# Shaping a helical minibinder against acyl carrier protein

A serine at the start of a helix is the landmark of this site: in acyl carrier proteins, it bears the phosphopantetheine arm that holds acyl chains. The target here is an acyl carrier protein from Pseudomonadota, and the binder is an 85-residue helical miniprotein.

Target sequence: MSAPLGAQEERAWLDAPGVRGMMSRLLVENFDVEPHSLYSQARLDEDLCLDSLELVDFGMMLESQSGIELDVRVLNLAITLGDLADLVEAAQEMHKGGR

Starting binder: SSIYEILLSIFGSREEVESVVEYLLGELRAEYKEFKEIKKEVEKEIKKGEHPEELKDLLDELDEIQKEFKEIFLLLRDLLREARR

Nothing here is measured in the laboratory; both the structures and the effects on binding are predicted by computation. Each step makes one replacement in the binder and compares the result with the parent, the best design so far.

## The central patch and its polar borders

The first step, Phe73→Asn in the binder's third helix, is predicted to diminish binding greatly. Phe73 lies against the target's Leu53, Val56, Asp57 and Met60, whereas the variant cannot be placed on the target with confidence. A small polar amide is probably a poor cover for this largely hydrophobic patch, and the starting design remains the parent.

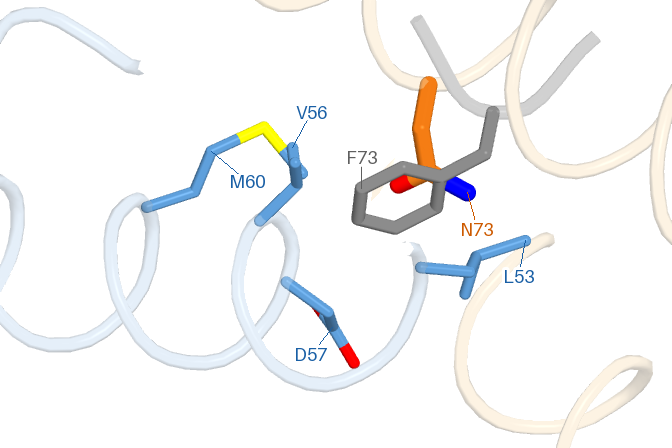
Binder Phe73→Asn, with the old side chain in gray, the new one in orange, and target Leu53, Val56, Asp57 and Met60 in blue. Dashes in these pictures mark polar contacts in a single prediction; the text goes by what most predictions agree on, which may be fewer bonds.

Arg84→Lys, at the end of the same helix, is predicted to be neutral. Arginine donates a hydrogen bond to target Ser64, which lysine only grazes, and binder Leu74 gains contact with target Val56. The lost bond seems either minor or compensated, and the replacement is not kept.

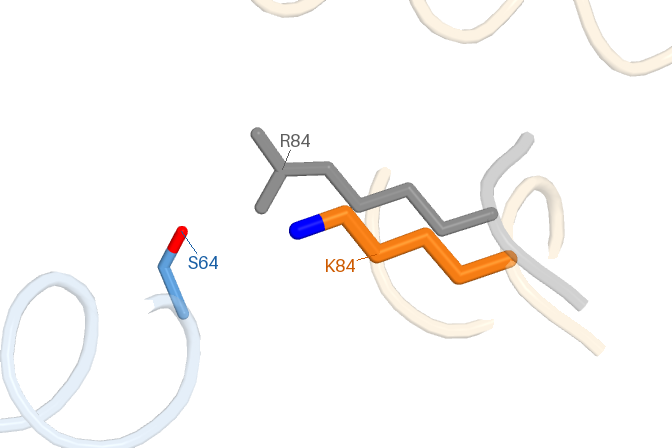
Binder Arg84→Lys beside target Ser64.

With Lys33→Tyr in the second helix, computed binding goes down sharply. A salt bridge to target Asp32 gives way to packing against target Glu54 and a hydrogen bond to target Asp57. Binder Arg77 gains contact with target Val72, but binder Tyr32, Lys70 and Arg84 each lose an interaction. The ring may unsettle the wider interface as well as removing a useful charge.

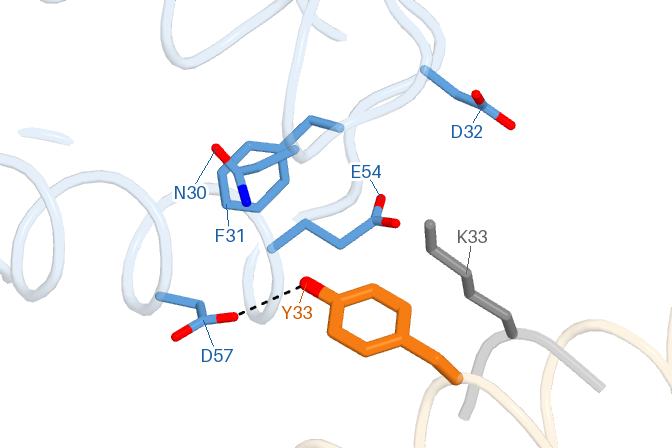
Binder Lys33→Tyr with target Asn30, Phe31, Asp32, Glu54 and Asp57.

Phe73→Trp is predicted to be deleterious. The indole still meets target Leu53, Asp57 and Met60, and adds a hydrogen bond to that aspartate. However, it misses target Val56, and binder Lys70 stops packing against target Ser52. The larger ring apparently costs more in fit than its hydrogen bond returns.

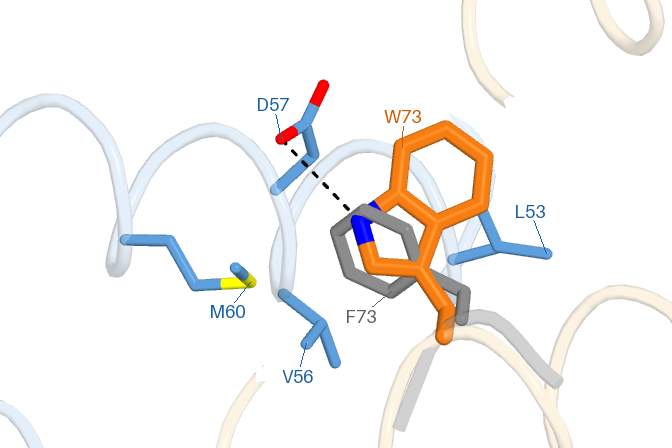
Binder Phe73→Trp among target Leu53, Val56, Asp57 and Met60.

One helical turn along, Arg77→Trp is predicted to diminish binding. Both side chains touch target Met60, and tryptophan also reaches target Met61 and hydrogen-bonds to target Asp57. Binder Leu74 picks up target Val56, while binder Lys70 loses its packing against target Ser52. Added contacts need not mean improvement: giving up a positive charge beside this acidic surface may outweigh them.

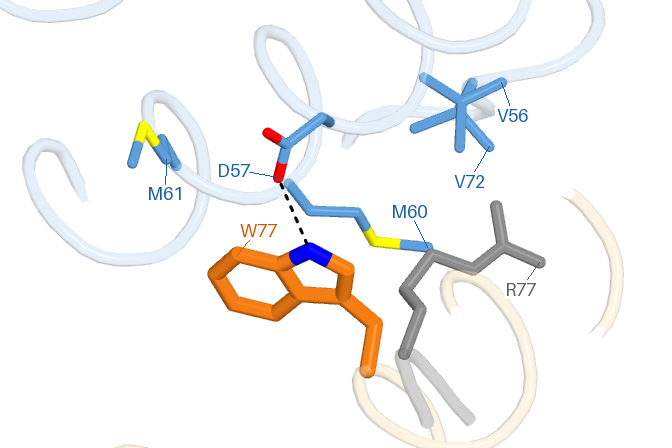
Binder Arg77→Trp with target Val56, Asp57, Met60, Met61 and Val72.

## Outlying positions and the binder's C-terminal end

Arg14→Pro, early in the second helix, leaves computed binding essentially unchanged. Neither residue makes lasting contact with the target. Proline often disrupts helices, but it is usually tolerated near their beginning, as it may be here.

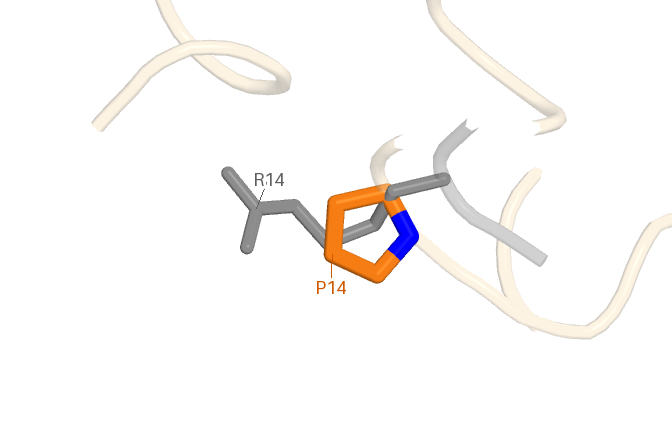
Binder Arg14→Pro, with no target residue close enough to show.

At the binder's tip, Arg85→Val is predicted to be neutral. The salt bridge to target Glu69 disappears, valine finds no stable partner, and binder Arg84 loses its hydrogen bond to target Ser64. These peripheral bonds probably contribute little, since water competes well for exposed polar groups.

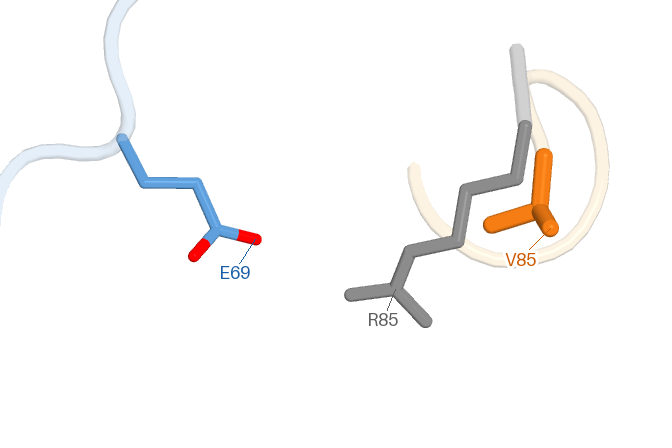
Binder Arg85→Val near target Glu69.

Computed binding holds level with Asp57→Lys in the binder's third helix. Neither side chain engages the target consistently, although binder Leu74 gains contact with target Val56. Adding positive charge this far from the site seems to offer no advantage, and the parent is still the starting design.

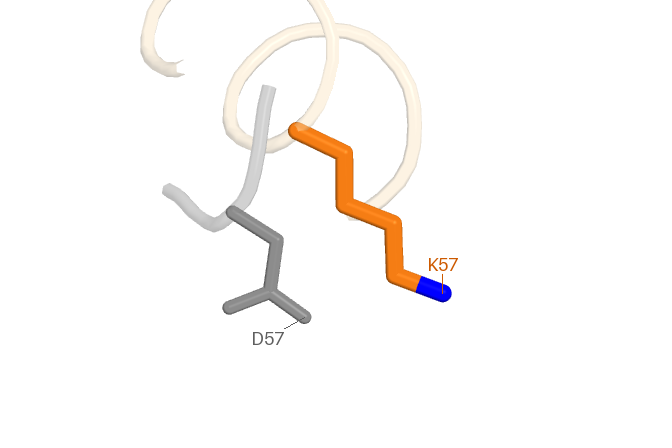
Binder Asp57→Lys, with no target residue in range.

Arg81→His, late in the third helix, is predicted to boost binding. Arg81 forms a salt bridge with target Glu63 and a hydrogen bond to the backbone of target Leu70. Histidine instead hydrogen-bonds to Glu63 and rests against target Glu69, while binder Arg77 takes over both of the former arginine's interactions. The shorter side chain plausibly makes room for its neighbour, so part of the benefit may arise a turn away from the replacement. The His81 design becomes the parent.

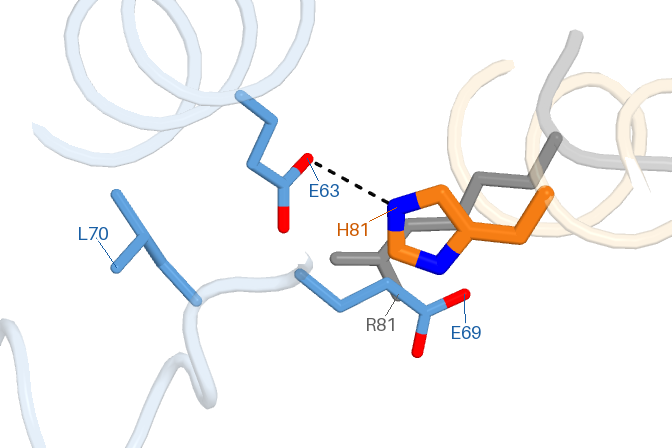
Binder Arg81→His with target Glu63, Glu69 and Leu70.

## Along the target helix from Ser52 to Met60

Gln66→Phe, in the binder's third helix, is predicted to be deleterious. Glutamine only brushes target Asp51, and phenylalanine makes no persistent contact. The contacts do not explain this decline.

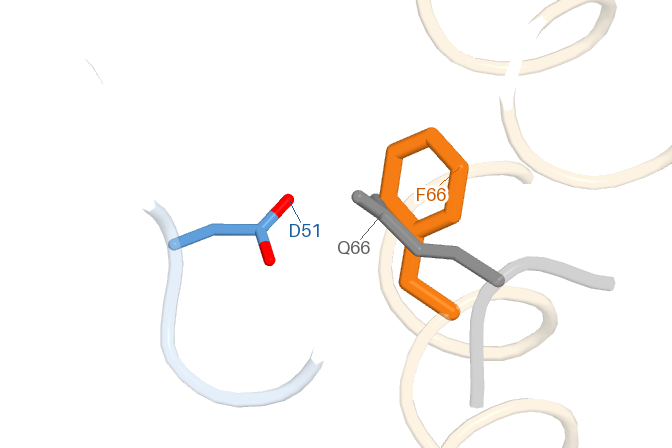
Binder Gln66→Phe near target Asp51.

A turn further on, Lys70→Met is predicted to be neutral. Lysine hydrogen-bonds to target Ser52 and lies against both that serine and target Leu53. Methionine keeps the packing without the bond, which suggests that a long side chain matters more here than a charged tip. The parent retains lysine.

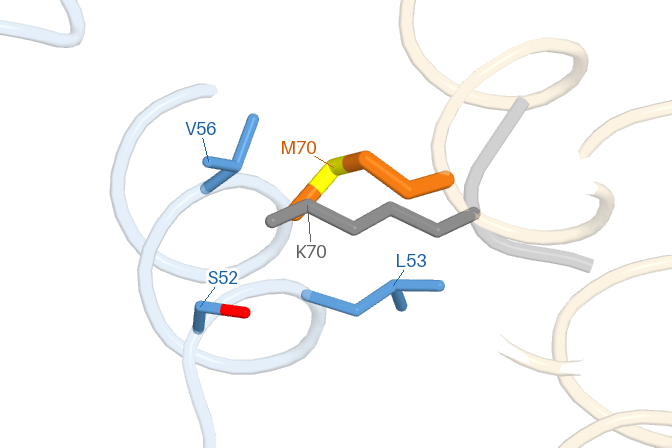
Binder Lys70→Met with target Ser52, Leu53 and Val56.

After Leu80→Ile, also in the third helix, computed binding stays about the same. Both isomers merely skim target Met60, so moving the branch probably changes little. The hydrogen bond from binder Arg84 to target Ser64 is again lost without evident cost.

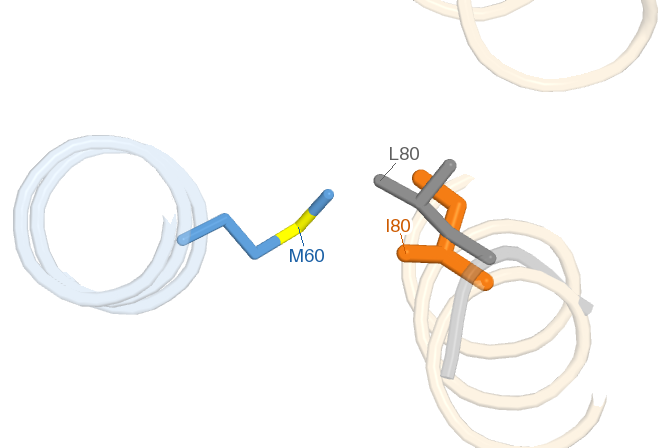
Binder Leu80→Ile beside target Met60.

Computed binding goes down with Lys70→Asn. Asparagine gives up the contacts with target Ser52 and hardly reaches target Leu53. Further along, binder Arg77 loses its bonds to target Glu63 and the target Leu70 backbone. Taken with the methionine step, this points to reach as the requirement at position 70; the ability to hydrogen-bond does not appear sufficient.

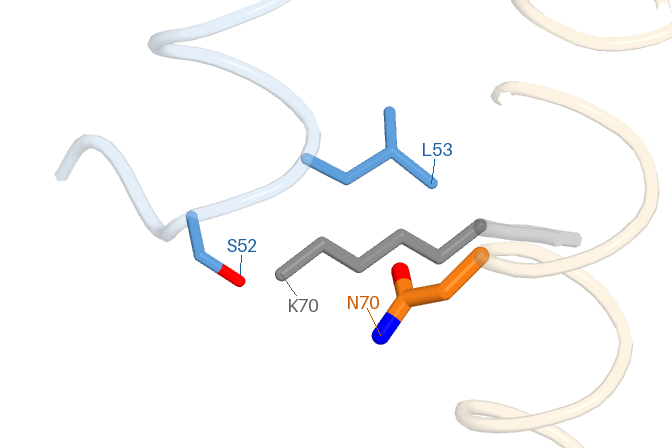
Binder Lys70→Asn with target Ser52 and Leu53.

## The surface around target Val56 and Met60

Phe73→Trp, now made in the His81 parent, is predicted to diminish binding severely. Tryptophan keeps target Leu53 and Asp57 but loses both Val56 and Met60, and binder Lys70 no longer packs against target Ser52. The additional loss of Met60 may explain why the penalty exceeds that in the starting design. The cost of a replacement can depend on its parent.

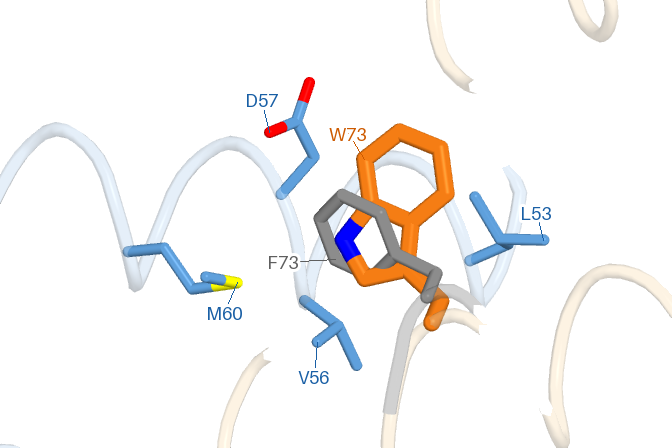
Binder Phe73→Trp with target Leu53, Val56, Asp57 and Met60.

Phe73→Leu is predicted to be beneficial. Leucine touches the same target residues as phenylalanine, namely Leu53, Val56, Asp57 and Met60, so the partners alone do not account for the gain. One inference is that a compact hydrophobic side chain fits this surface more comfortably than a rigid ring. Leu73 joins His81 in the new parent.

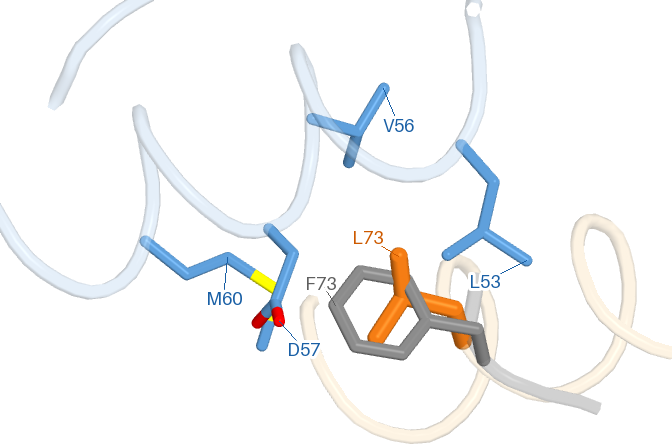
Binder Phe73→Leu among target Leu53, Val56, Asp57 and Met60.

With Leu73→Asn, computed binding goes down steeply. Of leucine's target partners, only Leu53 remains. Binder Lys70 lets go of target Ser52, and binder Leu74 of target Val56; a new hydrogen bond from binder Glu22 to target Ser64 does not compensate. Because leucine and asparagine are similar in size, the comparison points to hydrophobic character as the missing property.

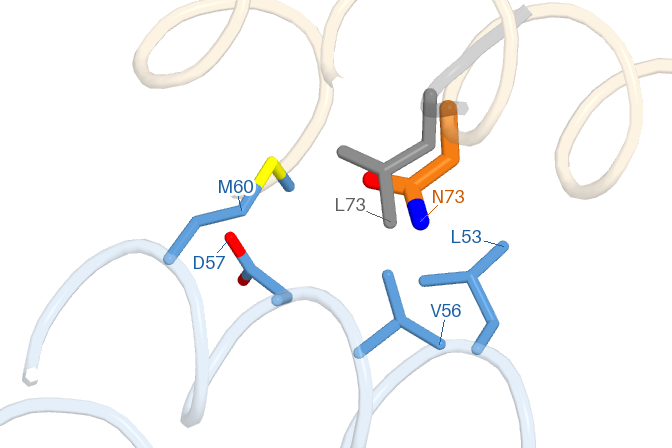
Binder Leu73→Asn with target Leu53, Val56, Asp57 and Met60.

Leu25→Phe, in the second helix, is predicted to be strongly deleterious. Leucine sits against target Met60, while the variant yields no reliable model of the complex. The ring may be too bulky for the space, though there are no dependable new contacts to confirm this.

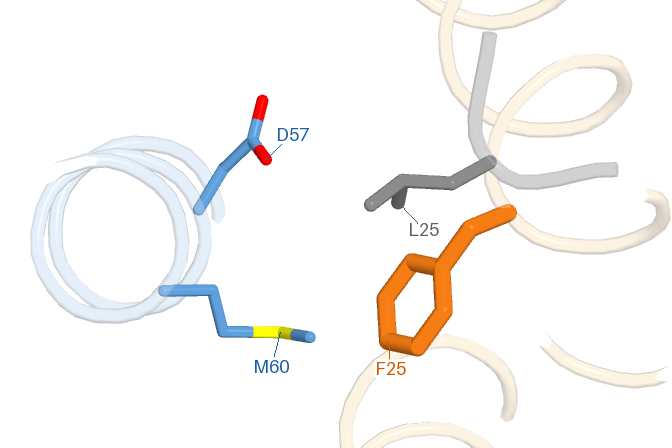
Binder Leu25→Phe near target Asp57 and Met60.

## The whole interface

The best design carries Phe73→Leu and Arg81→His, which together are predicted to boost binding greatly over the start. Its interface is modelled with confidence.

Final binder: SSIYEILLSIFGSREEVESVVEYLLGELRAEYKEFKEIKKEVEKEIKKGEHPEELKDLLDELDEIQKEFKEILLLLRDLLHEARR

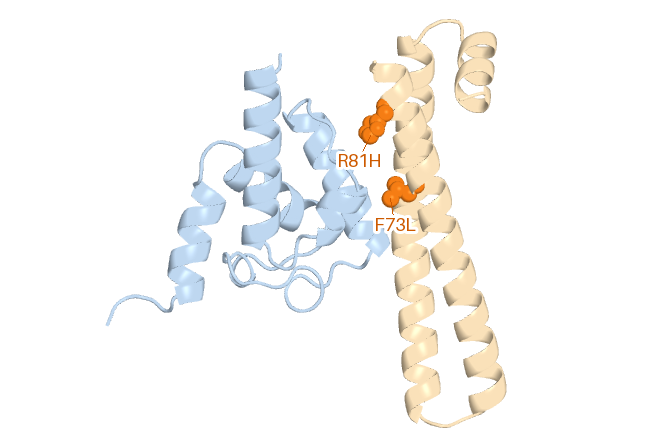
The final complex, with the target in pale blue, the binder in pale orange, and the replaced side chains, Leu73 and His81, as orange spheres.

The predictions favor a binder that covers the target's Leu53, Val56 and Met60 with moderately sized hydrophobic side chains. Leucine is the best residue tried at binder position 73, and it is preferred to phenylalanine at 25. Position 70 appears to need a long side chain, such as lysine or methionine, to reach target Ser52 and Leu53.

Around this core, the models favor basic and polar partners for the target's acids. Binder Arg29 pairs with target Asp57, and binder Tyr32 and Lys36 meet target Asp51 and Glu54, although no step tests these positions. Binder Lys33, which ends up bonded to the backbone of target Asn30, is preferred to tyrosine. Binder Arg77 and His81 share target Glu63, while positions 80, 84 and 85 tolerate the replacements tried.

The predictions argue against short polar residues at binder positions 70 and 73, tryptophan at 73, and the aromatic replacements tried at 25, 33, 66 and 77, even where a ring brings a new hydrogen bond.